# How a Nanobody Grips a Bifunctional Nuclease Family Protein

## The starting design and its footprint

The target is a bifunctional nuclease family protein from Halobacteriales, and the sequence shown may be one domain of it. The binder is a nanobody, a single antibody domain that reaches its target mainly through three loops, CDR1, CDR2 and CDR3. Structures and outcomes here are all computed: each result is a predicted change in binding, and nothing was measured at the bench.

Target sequence: MDVTIDAVRVAVTDEGPQPIVVLAPDDDEDVLPIFIRLEEGVSIARGMEAEDIGRPLTHDLLLDVMEELGGRVERVVVSELSNHTYIAELHVQTPRGETVIDARPSDSLALAARTGANVEVAEEVFEDGRQSRAQFDDLQDIRDVAEIGP

Starting nanobody: QVQLVESGGGLVQAGGSLKVSCAASGRTFDIFEMAWFRQAPGKEREFVSGIVKSWFTIYADSVKGRFTISRDNTKNTVSLQMDSLKPEDTAVYYCAAGEGQGLPGKRPDNFDYWGQGTQVTVSS

Modelled complex:
Amino acid sequence: MDVTIDAVRVAVTDEGPQPIVVLAPDDDEDVLPIFIRLEEGVSIARGMEAEDIGRPLTHDLLLDVMEELGGRVERVVVSELSNHTYIAELHVQTPRGETVIDARPSDSLALAARTGANVEVAEEVFEDGRQSRAQFDDLQDIRDVAEIGP
Amino acid sequence: QVQLVESGGGLVQAGGSLKVSCAASGRTFDIFEMAWFRQAPGKEREFVSGIVKSWFTIYADSVKGRFTISRDNTKNTVSLQMDSLKPEDTAVYYCAAGEGQGLPGKRPDNFDYWGQGTQVTVSS
Repeated sequence: MDVTIDAVRVAVTDEGPQPIVVLAPDDDEDVLPIFIRLEEGVSIARGMEAEDIGRPLTHDLLLDVMEELGGRVERVVVSELSNHTYIAELHVQTPRGETVIDARPSDSLALAARTGANVEVAEEVFEDGRQSRAQFDDLQDIRDVAEIGP
Repeated sequence: QVQLVESGGGLVQAGGSLKVSCAASGRTFDIFEMAWFRQAPGKEREFVSGIVKSWFTIYADSVKGRFTISRDNTKNTVSLQMDSLKPEDTAVYYCAAGEGQGLPGKRPDNFDYWGQGTQVTVSS
């Protein structure tokens, strides 16, 4: 099913900041939260801004190298591997044809945010993890909590 | 390895309250989600409630508003406070723990470790 990166939220807890990237389908009141590390959330949020941030982050460098070699991100699919392991399938168009690379959801979403590539979630993954959007609307946006600068 | 031991089950009258607890031991630092499942005789094990990273709570619709899950990482315990109990809540309650990768789970196969269960019986 098709989704968009709706927001990167942060819950401030006794154990510190807990970043969550929120994936939203077009016509659903429910969303899929993915719990990530702070620096991963910062990278996704910077990708969504489409702003010149000065020095390239690791994901910017990765895309620069990929594009220099003739590759282009076509789409990202968040799916379940075995034993509750979740991955993203990074679908890349290359001069040799299309290839699929297994990656962490956080890395693939950081690339999708920068390129505008389609983001998909496997139906069973969404059904297992779906939560009400209202649970996240009161959380702070990561841009308001973390310094997102060079 | 993680070991889970439930406690606090028993017999209670309809409308009453009961608290079940689960003590976790071993390599608990990698646990992402802890949950309660239940199984009534002749039925499949069903998700009741989960807690992600000690704060984010998930409830099955049938228990929402009546049950409260909490986790105390200092004591490595997760608890389920069950209020307004109904005979339909009668089941063996199982504690489960998963080392997931950032996505919450509600299926039994989303969880790596299981306790032996504690019986909760709600009489009319």

Numbering simply counts along each chain shown, so it does not follow an antibody scheme.

In the starting model, target Phe35 is a central landmark. Binder Phe32 (CDR1), Val52, Trp55 and Phe56 (CDR2) and Pro104 (CDR3) all rest against it. Trp55 also covers target Ala11, Thr13, Gln18 and Ile20, while Phe56 extends to Gln131, Gln135 and Phe136. CDR3 does more polar work: Arg107 forms salt bridges with target Glu80 and Asp128, and the backbones of Asp109 and Asn110 hydrogen-bond to target His84.

Each candidate below carries one or more mutations and is compared with the parent sequence, meaning the best design so far.

## CDR3 over Asp128 and His84

The first candidate is R107H/F111Y. In the parent sequence, Arg107 makes the salt bridges to target Glu80 and Asp128 and lies against Asp128; Phe111 has only a light contact with His84. Predicted affinity falls sharply, and the parent sequence stays. The model gives no trustworthy placement for the new side chains. A likely factor is charge, since histidine is a weaker partner for two acids than arginine.

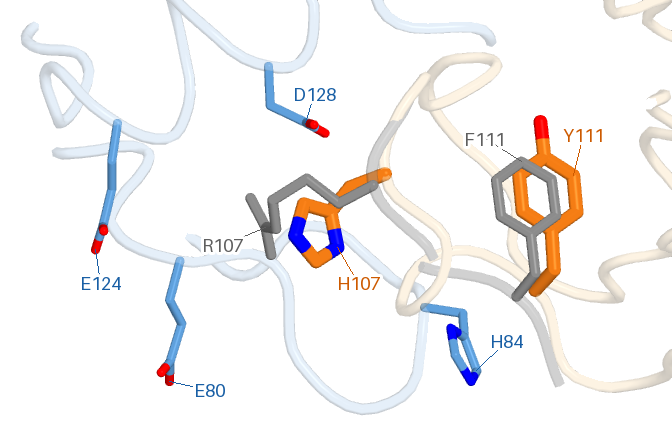
Close-up of R107H/F111Y beside target Glu80, His84, Glu124 and Asp128, with old side chains in gray, new ones in orange and target residues in blue. Only one of the repeated predictions is pictured each time, with dashes for its possible hydrogen bonds; the text counts only contacts that most of the models share.

Next comes G100S/G102K. Gly100 lightly meets target His84, and the backbone of Gly102 pairs with that of Phe35. Predicted affinity falls sharply, so the parent sequence is kept. Lys102 now hydrogen-bonds to the backbone of target Asn83, but the pairing with Phe35 is gone, Ser100 finds no lasting contact, Leu103 leaves target Leu32, and Asn110 loses its backbone hydrogen bond to His84. Side chains may simply be too bulky where the glycines sit.

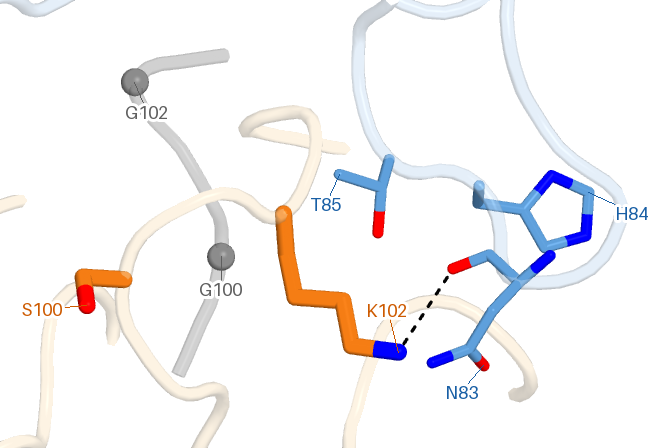
Close-up of G100S/G102K near target Asn83, His84 and Thr85, with the old binder laid onto the new pose.

## The aromatic patch around Phe35

F56L/P104L changes two residues that rest on target Phe35; Phe56 also covers Gln131, Gln135 and Phe136. Predicted affinity falls, and the parent sequence remains. Leu56 keeps all its neighbors except Gln131, while Leu104 trades Phe35 for glancing contacts with Tyr86 and Asp128. Trp55 gains Leu139 but loses Gln18, and Asp112 gains a hydrogen bond to His84. Gly102 loses its pairing with Phe35, and Leu103 its contact with Leu32. The net loss of contact around Phe35 probably matters, though the two mutations cannot be separated.

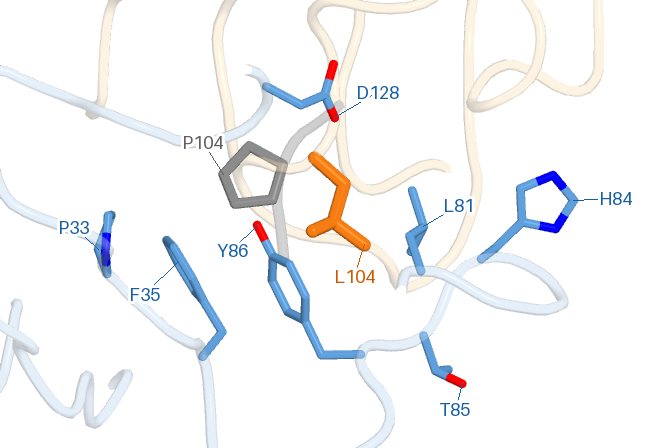
Close-up of P104L among target Pro33, Phe35, Leu81, His84, Thr85, Tyr86 and Asp128.

V52S/S54L follows. Val52 sits against target Phe35, and Ser54 lies at the edge of Glu15. Predicted affinity drops sharply; the parent sequence is unchanged. No reliable pose emerges, so new contacts cannot be read. Small, polar serine is probably a poorer match than valine for the greasy ring of Phe35.

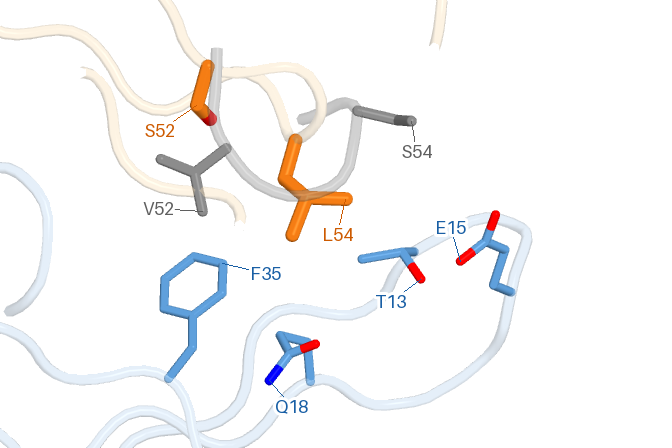
Close-up of V52S/S54L near target Thr13, Glu15, Gln18 and Phe35.

In F32Y/G102V, both altered residues meet target Phe35, Phe32 through its ring and Gly102 through its backbone. Again predicted affinity falls sharply, and the parent sequence holds its place. The pose is too uncertain to interpret. Valine's added bulk at 102 is one plausible cause, but the extra hydroxyl at 32 could also contribute.

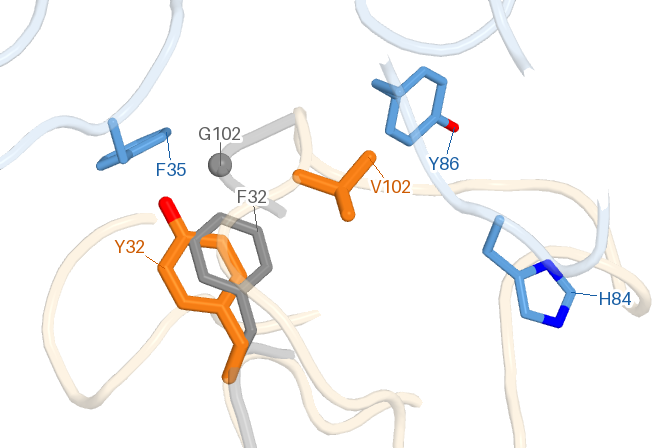
Close-up of F32Y/G102V near target Phe35, His84 and Tyr86, with the variant laid onto the earlier design's pose.

F32L/F56M/K106N touches three positions: Phe32 on target Phe35, Phe56 on Phe35, Gln131, Gln135 and Phe136, and Lys106, which lightly meets Asp128, Arg130 and Gln131. Predicted affinity falls by a large margin, leaving the parent sequence in place. With no dependable pose, the contacts cannot explain why. Losing two aromatic rings from an aromatic patch is a reasonable suspicion.

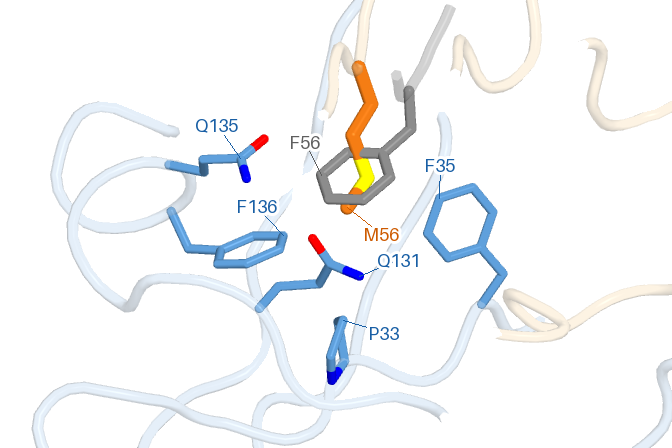
Close-up of F56M near target Pro33, Phe35, Gln131, Gln135 and Phe136.

## From the end of CDR2 to the CDR3 loop

T57S/Q101N alters Thr57, which grazes target Gln135, and Gln101, which rests against Thr85. Predicted affinity holds about level, so the parent sequence is retained. Ser57 has no steady partner. The side chain of Asn101 hydrogen-bonds to the backbone of target Tyr86 and also lies against that residue, but Asn110 loses both its backbone hydrogen bond to His84 and its packing there. These gains and losses may roughly cancel.

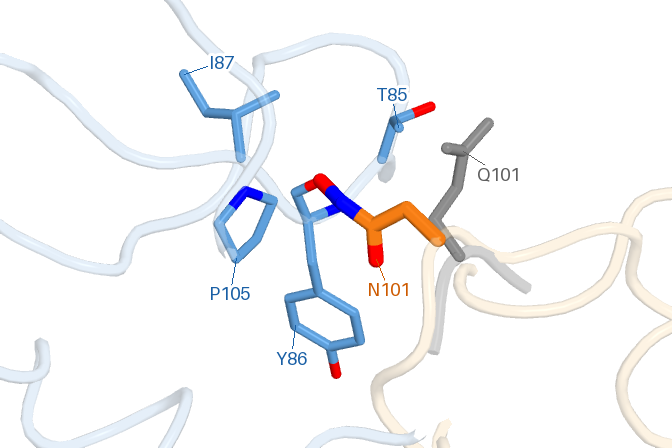
Close-up of Q101N near target Thr85, Tyr86, Ile87 and Pro105.

With G105V/R107L, the residues at stake are Gly105, lightly in contact with target Asp128, and Arg107, with its salt bridges to Glu80 and Asp128. Predicted affinity falls sharply, and the parent sequence stays. The placement is again unreliable. Leucine cannot supply the positive charge that faces these acids, which may explain much of the loss.

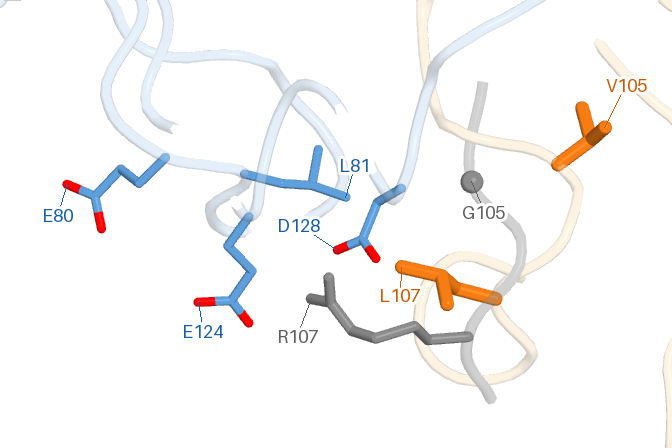
Close-up of G105V/R107L near target Glu80, Leu81, Glu124 and Asp128.

T57S/I58V/G102S combines Thr57 at the edge of target Gln135, Ile58 against Gln131, and Gly102 paired through its backbone with Phe35. Predicted affinity falls, though less steeply, and the parent sequence is kept. Ser57 still grazes Gln135, and Val58 now only skims Gln131. Ser102 moves onto Tyr86 without the backbone pairing, and Asn110 no longer rests on His84. The lost pairing is a plausible cause, but three mutations arrive together.

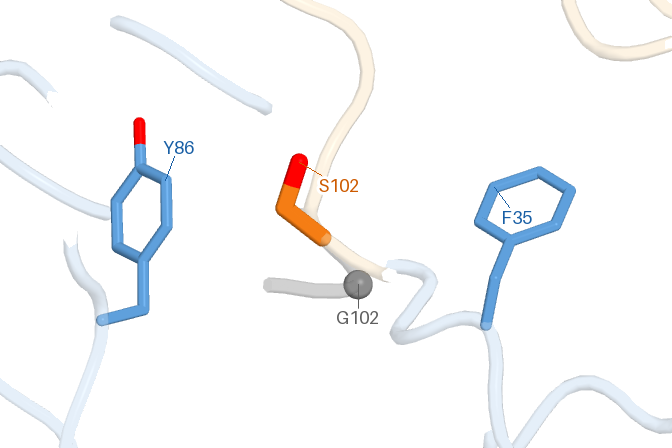
Close-up of G102S near target Phe35 and Tyr86.

## Phe56 and the His84 end of CDR3

F56V/N110S removes the ring that covers target Phe35, Gln131, Gln135 and Phe136. It also replaces Asn110, which lies against His84, hydrogen-bonds to it through its backbone, and forms another hydrogen bond with Tyr86. Predicted affinity falls sharply; the parent sequence is unchanged. No pose can be trusted here. Both replacements are smaller, so poorer coverage is a likely contributor.

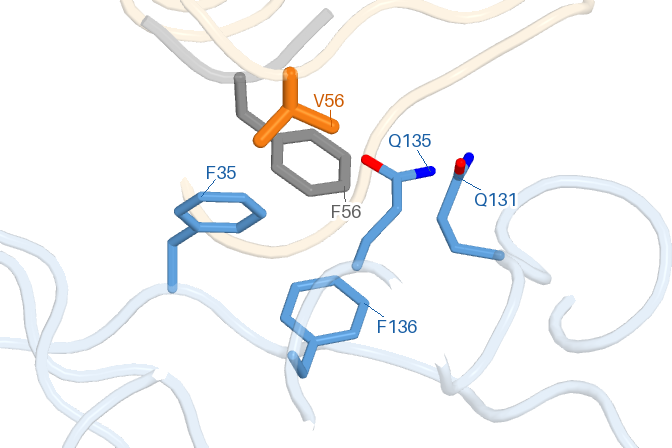
Close-up of F56V near target Phe35, Gln131, Gln135 and Phe136.

F56L/N110M/F111Y works on the same two regions: Phe56 on its four-residue patch, Asn110 on His84 and Tyr86, and Phe111 lightly on His84. Predicted affinity again falls sharply, and the parent sequence remains. The model offers no firm contacts. Methionine lacks the polar amide of asparagine, which may hurt, but the shares of the three mutations stay unknown.

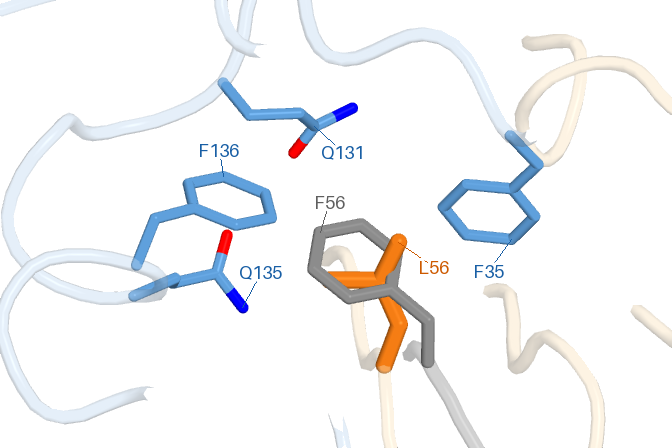
Close-up of F56L near target Phe35, Gln131, Gln135 and Phe136.

D109T/F111L changes Asp109, which lies against target His84 and hydrogen-bonds to it through its backbone, and Phe111, which meets His84 lightly. Predicted affinity falls, and the parent sequence stays. Thr109 and Leu111 each keep only slight contact with His84. Arg107 also loses its salt bridge to Glu80 and its packing against Asp128. A looser hold on both sites fits the result.

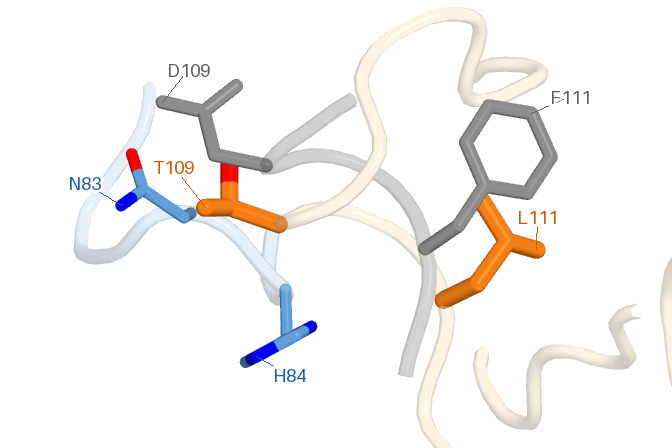
Close-up of D109T/F111L near target Asn83 and His84.

## The middle of CDR3

L103G/N110Q replaces Leu103, which covers target Leu32, Ile34 and Tyr86, and Asn110, with its bonds to His84 and Tyr86. Predicted affinity rises, and this candidate becomes the parent sequence. Gly103 pairs backbone to backbone with His84. Gln110 keeps its backbone hydrogen bond there and rests on Asn83, without the bond to Tyr86. Phe32 and Glu33 now lie against His84, and Glu33 hydrogen-bonds to it. In exchange, Ile58 leaves Gln131, Pro104 leaves Phe35, and Arg107 loses Glu80. Removing leucine's bulk may let the loop settle closer to His84.

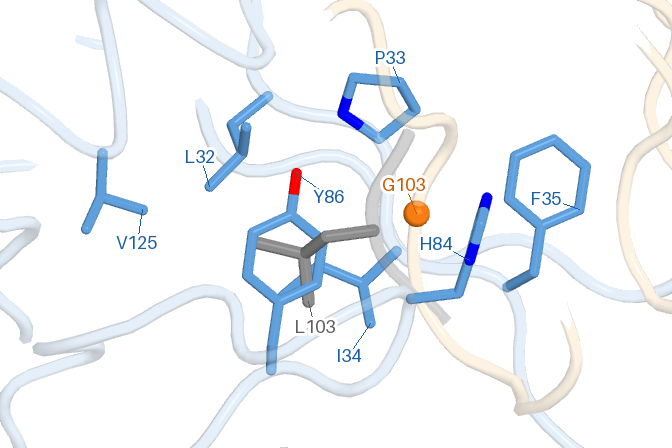
Close-up of L103G among target Leu32, Pro33, Ile34, Phe35, His84, Tyr86 and Val125.

From this new parent sequence comes G105A/K106P. Gly105 lightly meets target His84, and Lys106 grazes Asp128 and Gln131. Predicted affinity rises, and both mutations are carried forward. Ala105 makes slight contact with Leu81 and His84, while Pro106 rests firmly on Asp128. Nearby, Gln110 packs against Leu81, and its side chain hydrogen-bonds to that residue's backbone. Proline is rigid, so a steadier loop is one possible reason.

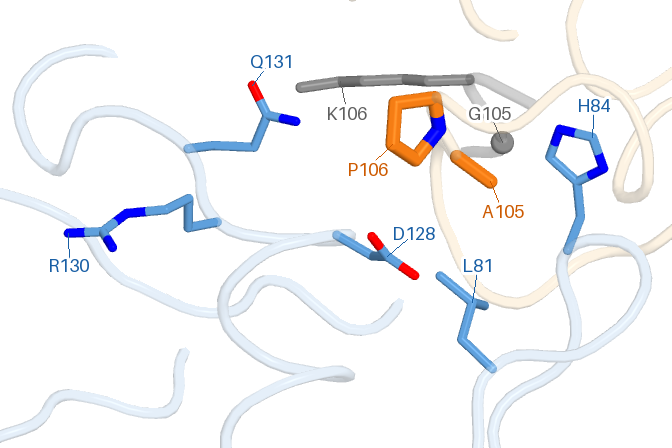
Close-up of G105A/K106P near target Leu81, His84, Asp128, Arg130 and Gln131.

## The flanks of CDR3 and the edges of CDR1 and CDR2

G100S/F111E alters Gly100, which lightly meets target Asn83, His84 and Thr85, and Phe111, which now rests fully on His84. Predicted affinity falls sharply, and the parent sequence stays. No reliable pose is available. Glutamate gives up the aromatic surface that lay against His84, a likely cost, though Ser100 may add its own.

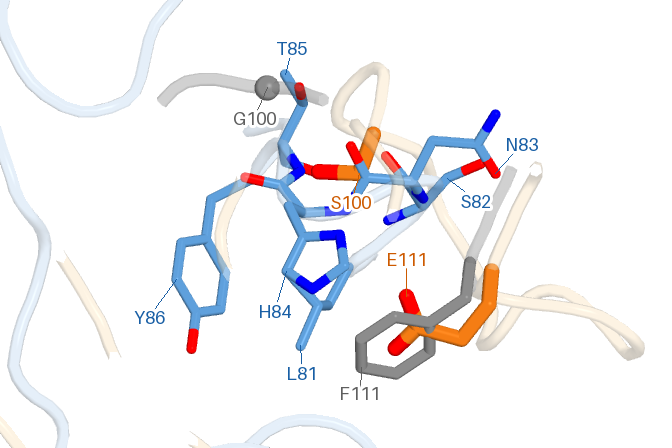
Close-up of G100S/F111E near target Leu81, Ser82, Asn83, His84, Thr85 and Tyr86, with the variant laid onto the earlier design's pose.

G100R/R107F places a large charged residue at Gly100, beside Asn83, His84 and Thr85, and removes Arg107, which contacts target Asp128 and forms a salt bridge with it. Predicted affinity falls sharply; the parent sequence is kept. The pose is not dependable. Phenylalanine has size but no charge for Asp128, which may account for part of the fall.

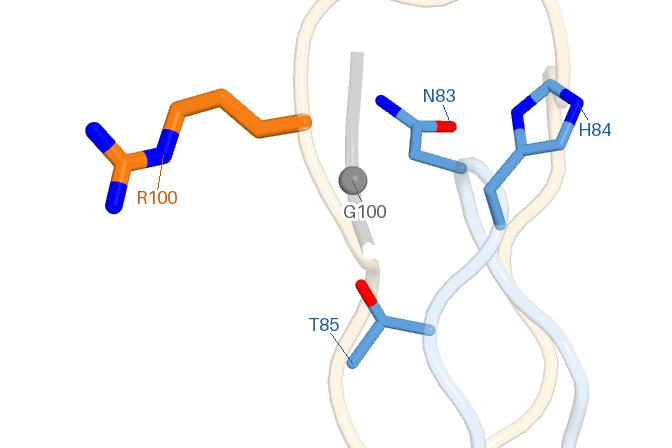
Close-up of G100R near target Asn83, His84 and Thr85, with the variant laid onto the earlier design's pose.

F29S/I58T/Q101S alters Phe29, which has no steady target contact, Ile58, which skims target Gln131, and Gln101, which lightly meets Phe35, His84 and Thr85. Predicted affinity rises, and the candidate becomes the parent sequence. Ser29 still has no steady partner, and Thr58 still only skims Gln131. Ser101 pairs backbone to backbone with His84, while Gly103 gives up its own pairing there. Serine's small size may help the backbone approach, but the contacts do not show what the other two mutations contribute.

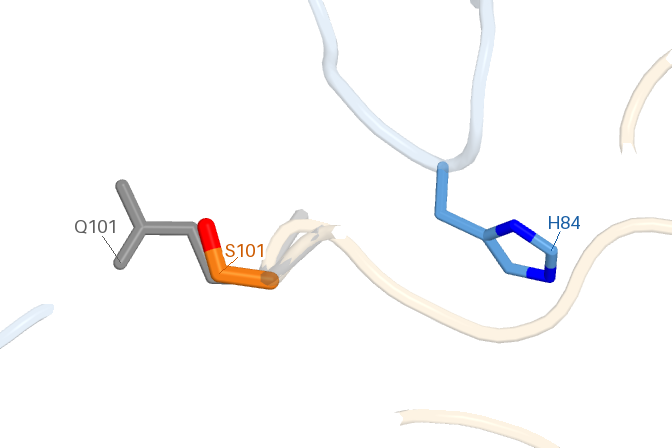
Close-up of Q101S near target His84.

## The assembled interface

The best design overall is this last parent sequence, whose predicted affinity is far above that of the starting design.

Final nanobody: QVQLVESGGGLVQAGGSLKVSCAASGRTSDIFEMAWFRQAPGKEREFVSGIVKSWFTTYADSVKGRFTISRDNTKNTVSLQMDSLKPEDTAVYYCAAGEGSGGPAPRPDQFDYWGQGTQVTVSS

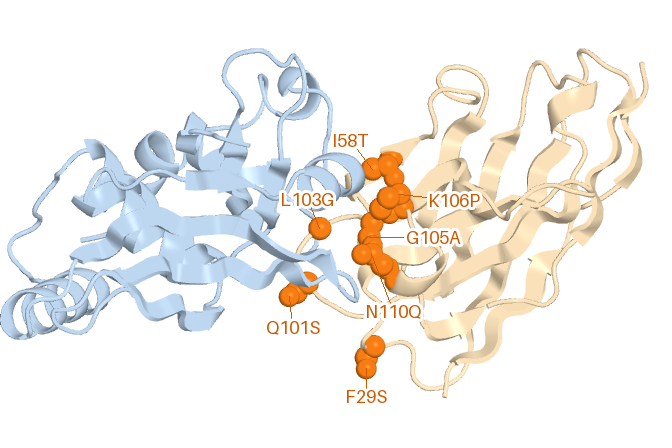
The whole final complex, with the target in pale blue, the binder in pale orange and the side chains that differ from the start as orange spheres.

## What this target wants from a binder

The predictions favor a greasy, largely aromatic surface over target Phe35. Phe32, Val52, Trp55 and Phe56 supply it in the final model, and Trp55 is never varied. Every candidate that changes Phe32, Val52 or Phe56 loses predicted affinity, always alongside another mutation, so the cost of each remains uncertain.

Near target Asp128, they favor a positive charge: histidine, leucine and phenylalanine at 107 all accompany sharp falls. Proline at 106 and alanine at 105 appear together in a gain.

Around His84, they favor a close-fitting CDR3 backbone. Glycine looks best kept at 100 and 102, where every larger replacement tried accompanies a fall. Glycine at 103 and serine at 101 each belong to improved candidates. Position 110 seems to suit glutamine, whose side chain reaches the backbone of Leu81, whereas serine and methionine appear only in falls. An aromatic phenylalanine at 111 is the safer choice over tyrosine, leucine or glutamate, again with shared blame.

The edges, positions 29, 57 and 58, touch the target little, and their effects are unresolved. The main things to avoid are bulk at the CDR3 glycines, loss of charge at 107, and thinning of the surface over Phe35.